The target is ribonuclease VapC from Actinomycetota, or possibly one domain of it. The binder, a 116-residue nanobody, addresses a site made mostly of helices, with contributions from strands and loops.

Target sequence: MRRVFVDTGAFVAMRNRAEIEHLAARRTMGALIEAGVGLFTSNYVVAETYTALLVRAGRGEAVAWGTAFRAGRALELVRVDERVEDEAWSIIVAHQDKAWSYVDATSFALMEREGTDEAFAFDRDFTQRGLRVHPRASS

Starting nanobody: EVQLVESGGGLVQAGGSLRLSCAASGSISNINVMGWYRQAPGKQRVVVASISSAGRILYSNSVKGRFTISRDNAKNTVYLQMNSLKPEDTAVYYCWLALSVFFDYWGQGTQVTVSS

Folding the sequences together gives this model.
Amino acid sequence: MRRVFVDTGAFVAMRNRAEIEHLAARRTMGALIEAGVGLFTSNYVVAETYTALLVRAGRGEAVAWGTAFRAGRALELVRVDERVEDEAWSIIVAHQDKAWSYVDATSFALMEREGTDEAFAFDRDFTQRGLRVHPRASS
Amino acid sequence: EVQLVESGGGLVQAGGSLRLSCAASGSISNINVMGWYRQAPGKQRVVVASISSAGRILYSNSVKGRFTISRDNAKNTVYLQMNSLKPEDTAVYYCWLALSVFFDYWGQGTQVTVSS
């Protein structure tokens, strides 16, 4: 089964109707469901998503999202451990011309360990990393 | 598409009780979690209580011991029994459900007014 990593921007765009990417996110999720892909994310992305929703959509939406996530998951949670953190730091040091966040670097390291190159993301860092990003940029 | 219909709101004196219900209809296969939120005038919408499909229940501290959430999975309905009501409980109460972390729905809200 194809596995697609879900980044913070995808969660936020799906849940906050005020996001510019909201409609694109909904179309992308529809396509991923139709394709039958497995979805996964990391505990770092979960923490970042809650904070992003709190700031951009308000406490009600952030708590609603967190409540849904903790009640049962439609997607797999993969935990970032010390080895993934070490690999993420190596990625940061090796790409001195990039401004990748620590969370993004942990996502890249985790995706490598999980053997996948597909992400549901809006952050340009994923494209810069050379990953297969959903939705695709217009051709 | 999912529709949520709340009922049971109204005016009640402090110390009284109300029972809210919310029925979900439409394209429903699995409901991950259902809950109640409330919004007092000029305030943010806040969680009151939630109940997962596995039966995990959470309450806000302000309602613990006074409110009871329950659900009827056969009817896709969630209930909120509100006892020992206080004027501070006055708000619009919104039913909420999530099918997943990606898809959630809100009801139109029902007014609860607690007079002193």

Residues are numbered sequentially along each chain, without an antibody numbering scheme. Every structure and every verdict on binding here comes from computation, not measurement.

The site includes the target's hydrophobic Phe11, Met14 and Met29, the charged Arg15, and a helix running through Ala64, Ala68 and Ala71. Each step makes a mutation in the reference, the best design so far, and is judged against it.

## Step 1: S100A

Q: What happens when the binder's Ser100, in CDR3, loses its hydroxyl?

A: S100A is predicted to be severely damaging. Ser100 only grazes the target's Arg15, Ala68 and Ala74, yet the mutant cannot be placed reliably on the target. Such light contacts do not explain the loss, though the hydroxyl may help shape the loop.

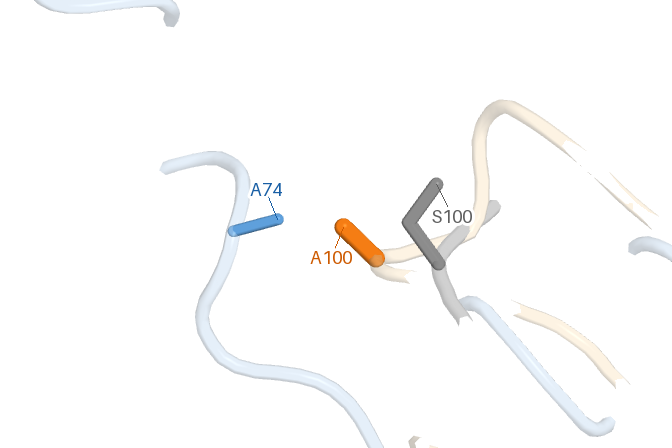
S100A near the target's Ala74, with the old side chain in gray, the new one in orange and target residues in blue. These views use one predicted model apiece and draw its polar contacts as dashes; some don't hold up in repeat predictions, and the text doesn't count them.

## Step 2: V33M

Q: How does methionine fare at position 33 in CDR1?

A: V33M comes out far behind in the prediction. Valine rests against the target's Ala68 and Ala71, whereas methionine yields no dependable binding pose. Alanines let a partner come close to the helix, which may leave little room for a longer side chain.

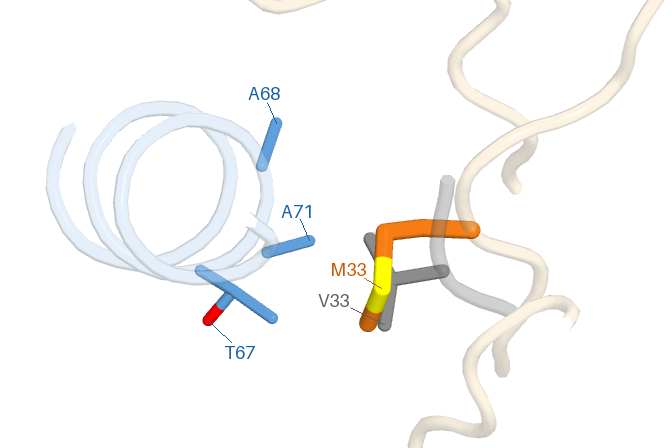
V33M beside the target's Thr67, Ala68 and Ala71.

## Step 3: F102I

Q: Can isoleucine stand in for Phe102 in CDR3?

A: F102I is expected to reduce affinity sharply. The phenylalanine sits in a hydrophobic pocket formed by the target's Val6, Phe11, Met14, Met29, Leu39 and Leu75, and with isoleucine the complex becomes uncertain. A shorter, branched side chain probably cannot fill the space as a flat ring does.

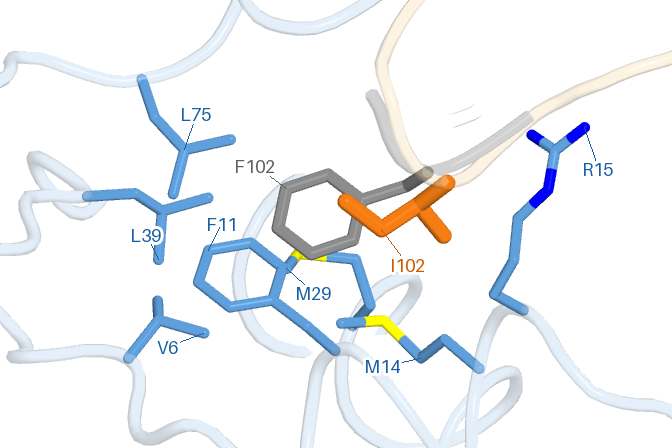
F102I among the target's Val6, Phe11, Met14, Arg15, Met29, Leu39 and Leu75.

## Step 4: R56F

Q: What follows from replacing Arg56 in CDR2 with phenylalanine?

A: The predicted effect of R56F is strongly negative. Arg56 lies near the target's Arg70, so the mutation removes a potential repulsion, but no trustworthy pose emerges. The contacts offer no explanation, and a nearby like charge is not necessarily a flaw that any neutral residue will fix.

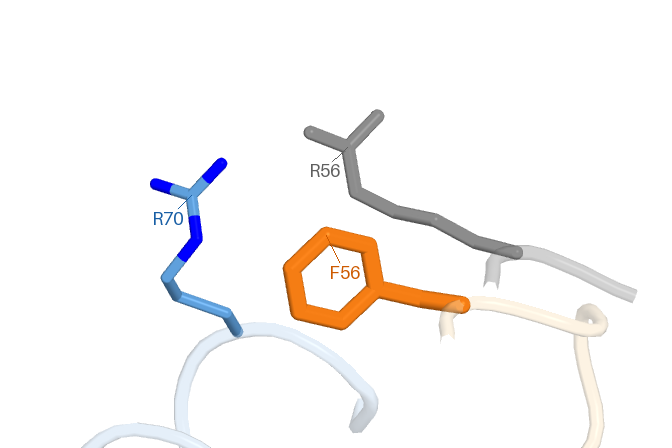
R56F near the target's Arg70.

## Step 5: V101A

Q: What does shortening Val101 in CDR3 do?

A: V101A is predicted to be advantageous and becomes the reference. Valine packs against the target's Phe11, Ala68 and Phe69, while its backbone hydrogen-bonds to Arg15. Alanine retains only that bond and the Phe69 contact.

Elsewhere, the binder's Phe103 reaches the target's Arg26 and its Trp106 reaches Ala64, although its Ser52 eases away from Ala71. The smaller residue may let the loop settle more comfortably.

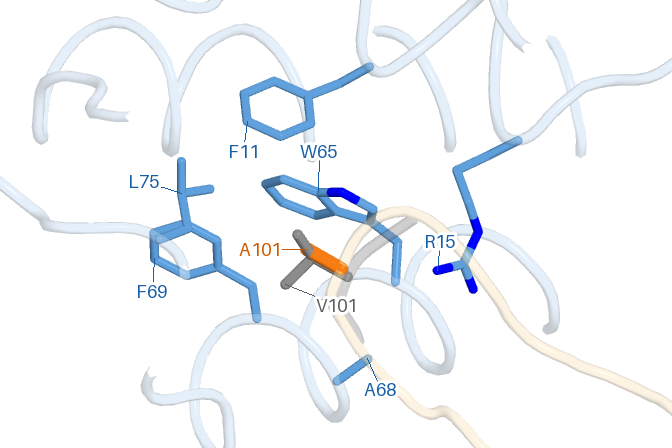
V101A with the target's Phe11, Arg15, Trp65, Ala68, Phe69 and Leu75.

## Step 6: F102I

Q: How does isoleucine at 102 behave with Ala101 next door?

A: With F102I, the modelled interface again deteriorates badly. Phe102 occupies the same pocket in this reference, and isoleucine again leaves the pose unresolved. Trimming the neighbour does not appear to relax the pocket's requirements.

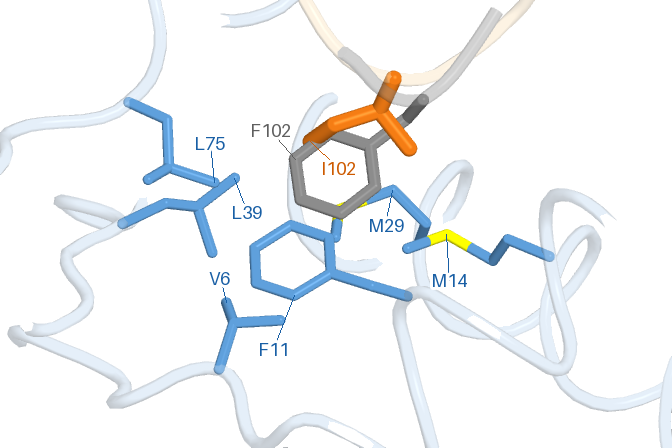
F102I surrounded by the target's Val6, Phe11, Met14, Met29, Leu39 and Leu75.

## Step 7: V33I

Q: What does one extra carbon do at the binder's position 33?

A: V33I has a large negative effect in the prediction. Valine now touches the target's Thr67 as well as Ala68 and Ala71, while isoleucine gives no credible placement. Together with methionine, this suggests a tight size limit against the helix.

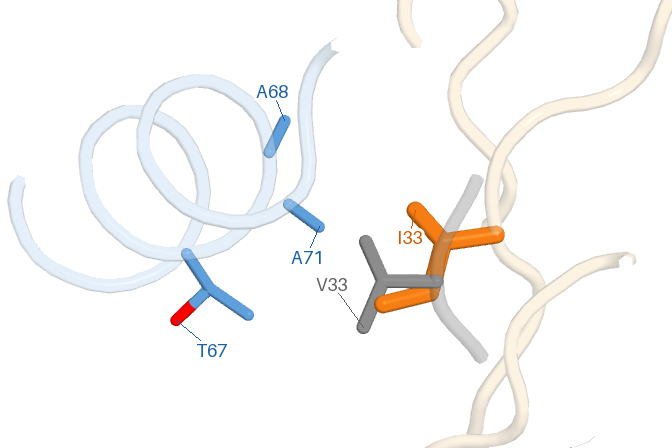
V33I facing the target's Thr67, Ala68 and Ala71.

## Step 8: A101F

Q: How does an aromatic ring fare at position 101 in CDR3?

A: A101F is predicted to be highly damaging. Alanine touches the target's Phe69 and bonds to Arg15 through its backbone, but phenylalanine produces no reliable complex. Since alanine also outranks valine, crowding is a plausible cause.

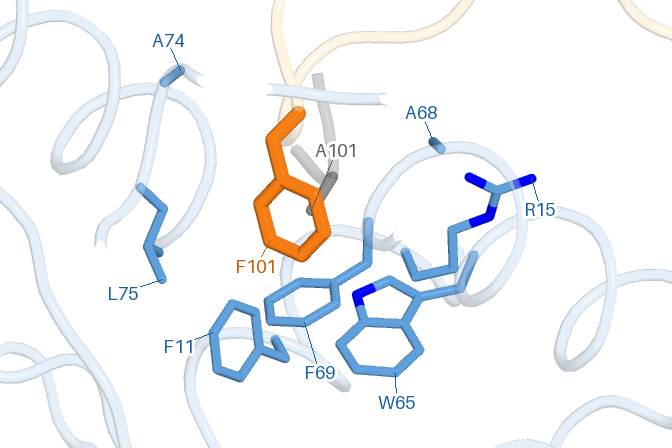
A101F amid the target's Phe11, Arg15, Trp65, Ala68, Phe69, Ala74 and Leu75.

## Step 9: S52T

Q: What comes of adding a methyl group to Ser52 in CDR2?

A: S52T comes out ahead in the prediction and is carried forward. Serine and threonine both merely brush the target's Ala71, and the binder's Asn32 loses its hydrogen bond to the backbone of the target's Ala68. The contacts do not account for the gain; threonine's branching might steady the local backbone.

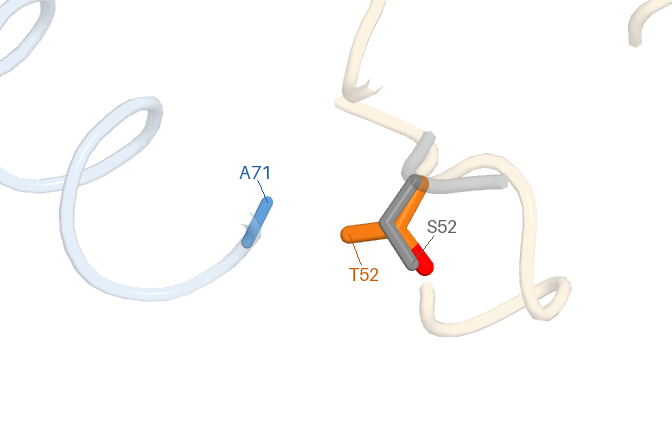
S52T next to the target's Ala71.

## Step 10: N32I

Q: What if the polar Asn32 in CDR1 becomes isoleucine?

A: N32I is expected to enhance affinity, and it joins the reference. By now asparagine only packs against the target's Ala71, without its original hydrogen bonds. Isoleucine covers both Ala68 and Ala71, while the binder's Ala98 loses touch with Ala68. A hydrocarbon side chain likely suits these methyl groups better than an amide without a partner.

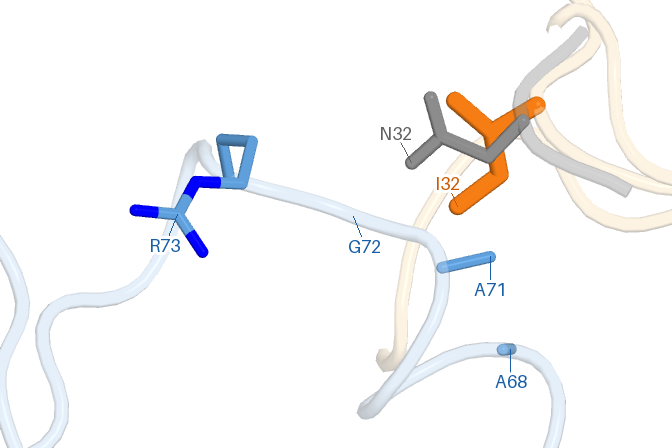
N32I alongside the target's Ala68, Ala71, Gly72 and Arg73.

## Step 11: W96E

Q: How does the design respond to glutamate in place of Trp96 in CDR3?

A: The modelled interface improves with W96E, making this the new reference. Tryptophan lies across the target's Ala64, Thr67 and Ala68; glutamate touches only Ala64 and forms no salt bridge.

The binder's Ser100 gains a backbone hydrogen bond to the target's Arg15, its Thr52 packs against Ala71, and its Val33 shifts from Ala71 to Ala68. Its Tyr37 gives up a hydrogen bond to the Ala64 backbone. Removing the bulky ring may allow better seating, so the benefit need not come from the charge.

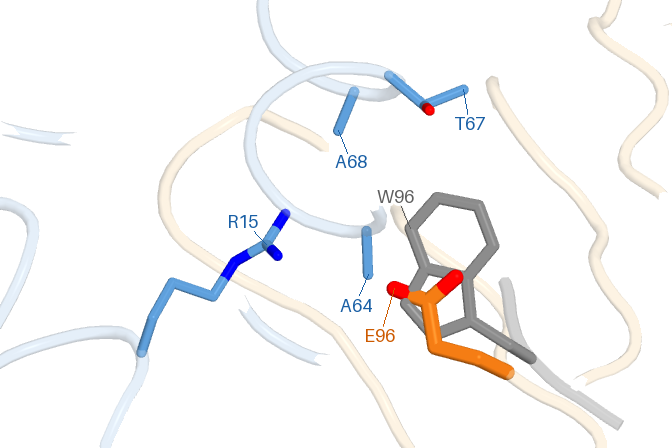
W96E with the target's Arg15, Ala64, Thr67 and Ala68.

## Step 12: F102D

Q: What does a negative charge do at the binder's position 102?

A: F102D is expected to reduce affinity greatly. Of the target's pocket residues, aspartate touches only Met14, instead making hydrogen bonds to Arg26 and Trp65. The binder's Glu96 gains a salt bridge to Arg15, but backbone bonds from its Ser100 to Arg15 and its Ala101 to Trp65 disappear, as does its Phe103 contact with Met14. The new polar contacts apparently cannot repay the lost hydrophobic burial.

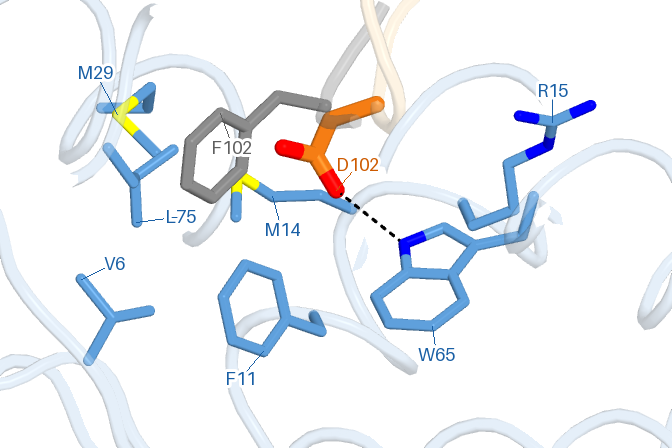
F102D with the target's Val6, Phe11, Met14, Arg15, Met29, Trp65 and Leu75.

## Step 13: F102L

Q: How does leucine compare with the binder's Phe102?

A: F102L falls well behind in the prediction. Leucine keeps the target's Phe11, Met14, Met29 and Leu75 but misses the strand residues Val6 and Leu39. This incomplete filling seems to outweigh new contacts from the binder's Glu96 to Arg15 and its Ala101 to Trp65.

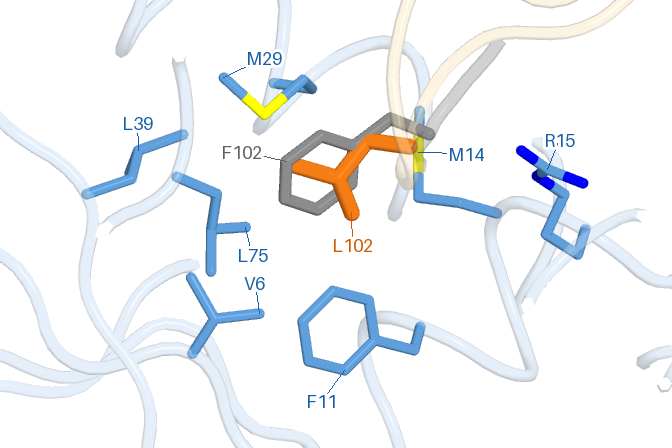
F102L among the target's Val6, Phe11, Met14, Arg15, Met29, Leu39 and Leu75.

## Step 14: F102Y

Q: What happens when the ring at 102 carries a hydroxyl?

A: The predicted effect of F102Y is strongly negative. Tyrosine keeps most pocket contacts but exchanges the target's Val6 for Ile33. The binder's Phe103 loses Met14, while its Asp104 gains a salt bridge to Arg26. The hydroxyl finds no hydrogen-bond partner and may displace the ring, suggesting that the pocket selects for both shape and nonpolar character.

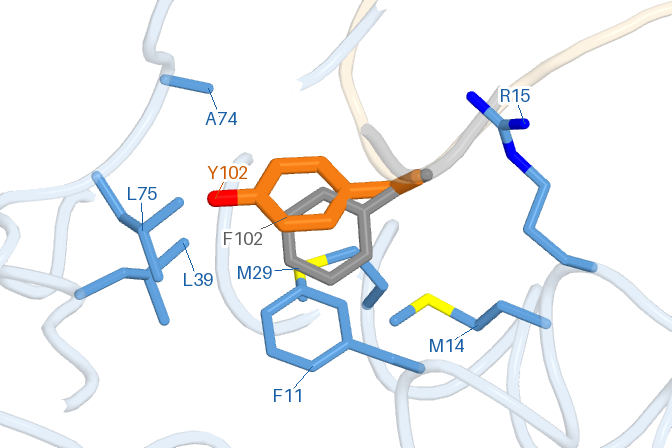
F102Y with the target's Phe11, Met14, Arg15, Met29, Leu39, Ala74 and Leu75.

## Step 15: A101F

Q: How does phenylalanine at 101 behave in the current reference?

A: A101F is again predicted to be very damaging. Alanine touches the target's Phe69 and makes backbone hydrogen bonds to Arg15 and Trp65. Phenylalanine loses these and lies against Met29, Ile33, Leu39 and Ala74 instead.

The binder's Phe102 gives up Val6 and Met14 and gains Phe69, and its Ser100 loses the bond to Arg15, though its Glu96 forms a salt bridge there. The added ring appears to push the loop out of register.

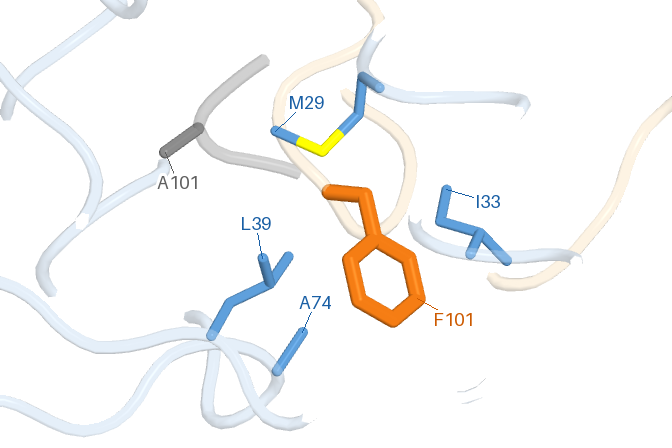
A101F, with the old binder laid onto the new pose, beside the target's Met29, Ile33, Leu39 and Ala74.

## The resulting design

The best design carries N32I/S52T/W96E/V101A. Its modelled interface is confident, and it comes out far ahead of the starting nanobody in the prediction.

Final sequence: EVQLVESGGGLVQAGGSLRLSCAASGSISNIIVMGWYRQAPGKQRVVVASITSAGRILYSNSVKGRFTISRDNAKNTVYLQMNSLKPEDTAVYYCELALSAFFDYWGQGTQVTVSS

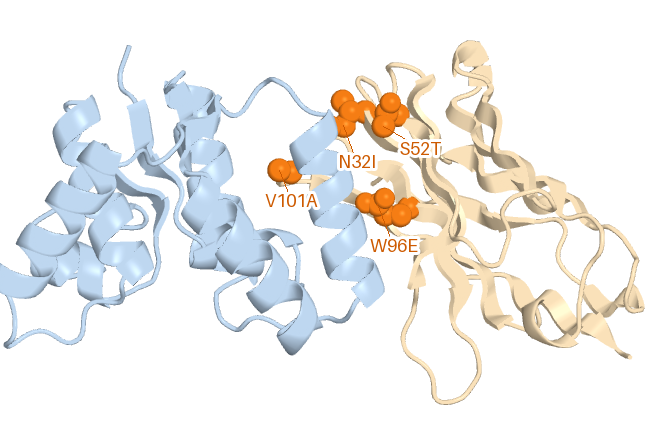
The whole final complex, with the target in pale blue, the binder in pale orange and the side chains that differ from the start as orange spheres.

## What this target wants

The predictions favor a CDR3 that places Phe102 in the target's hydrophobic pocket, flanked by a small Ala101. The target's Arg15 bonds to the backbone of binder residues 100 and 101 and pairs with Asp104. The binder's Phe103 covers Met14, Arg26, Met29 and Ile33, although neither 103 nor 104 is tested by mutation.

Along the target's alanine-rich helix, the predictions favor hydrophobic isoleucine at binder position 32, compact valine at 33, threonine at 52 and glutamate over tryptophan at 96. They also support keeping Ser100 and Arg56, for reasons the contacts leave open.

They argue against enlarging 33 or 101, and against aliphatic, charged or hydroxylated replacements at 102. An extra salt bridge does not rescue predicted affinity when the fit in that pocket is disturbed.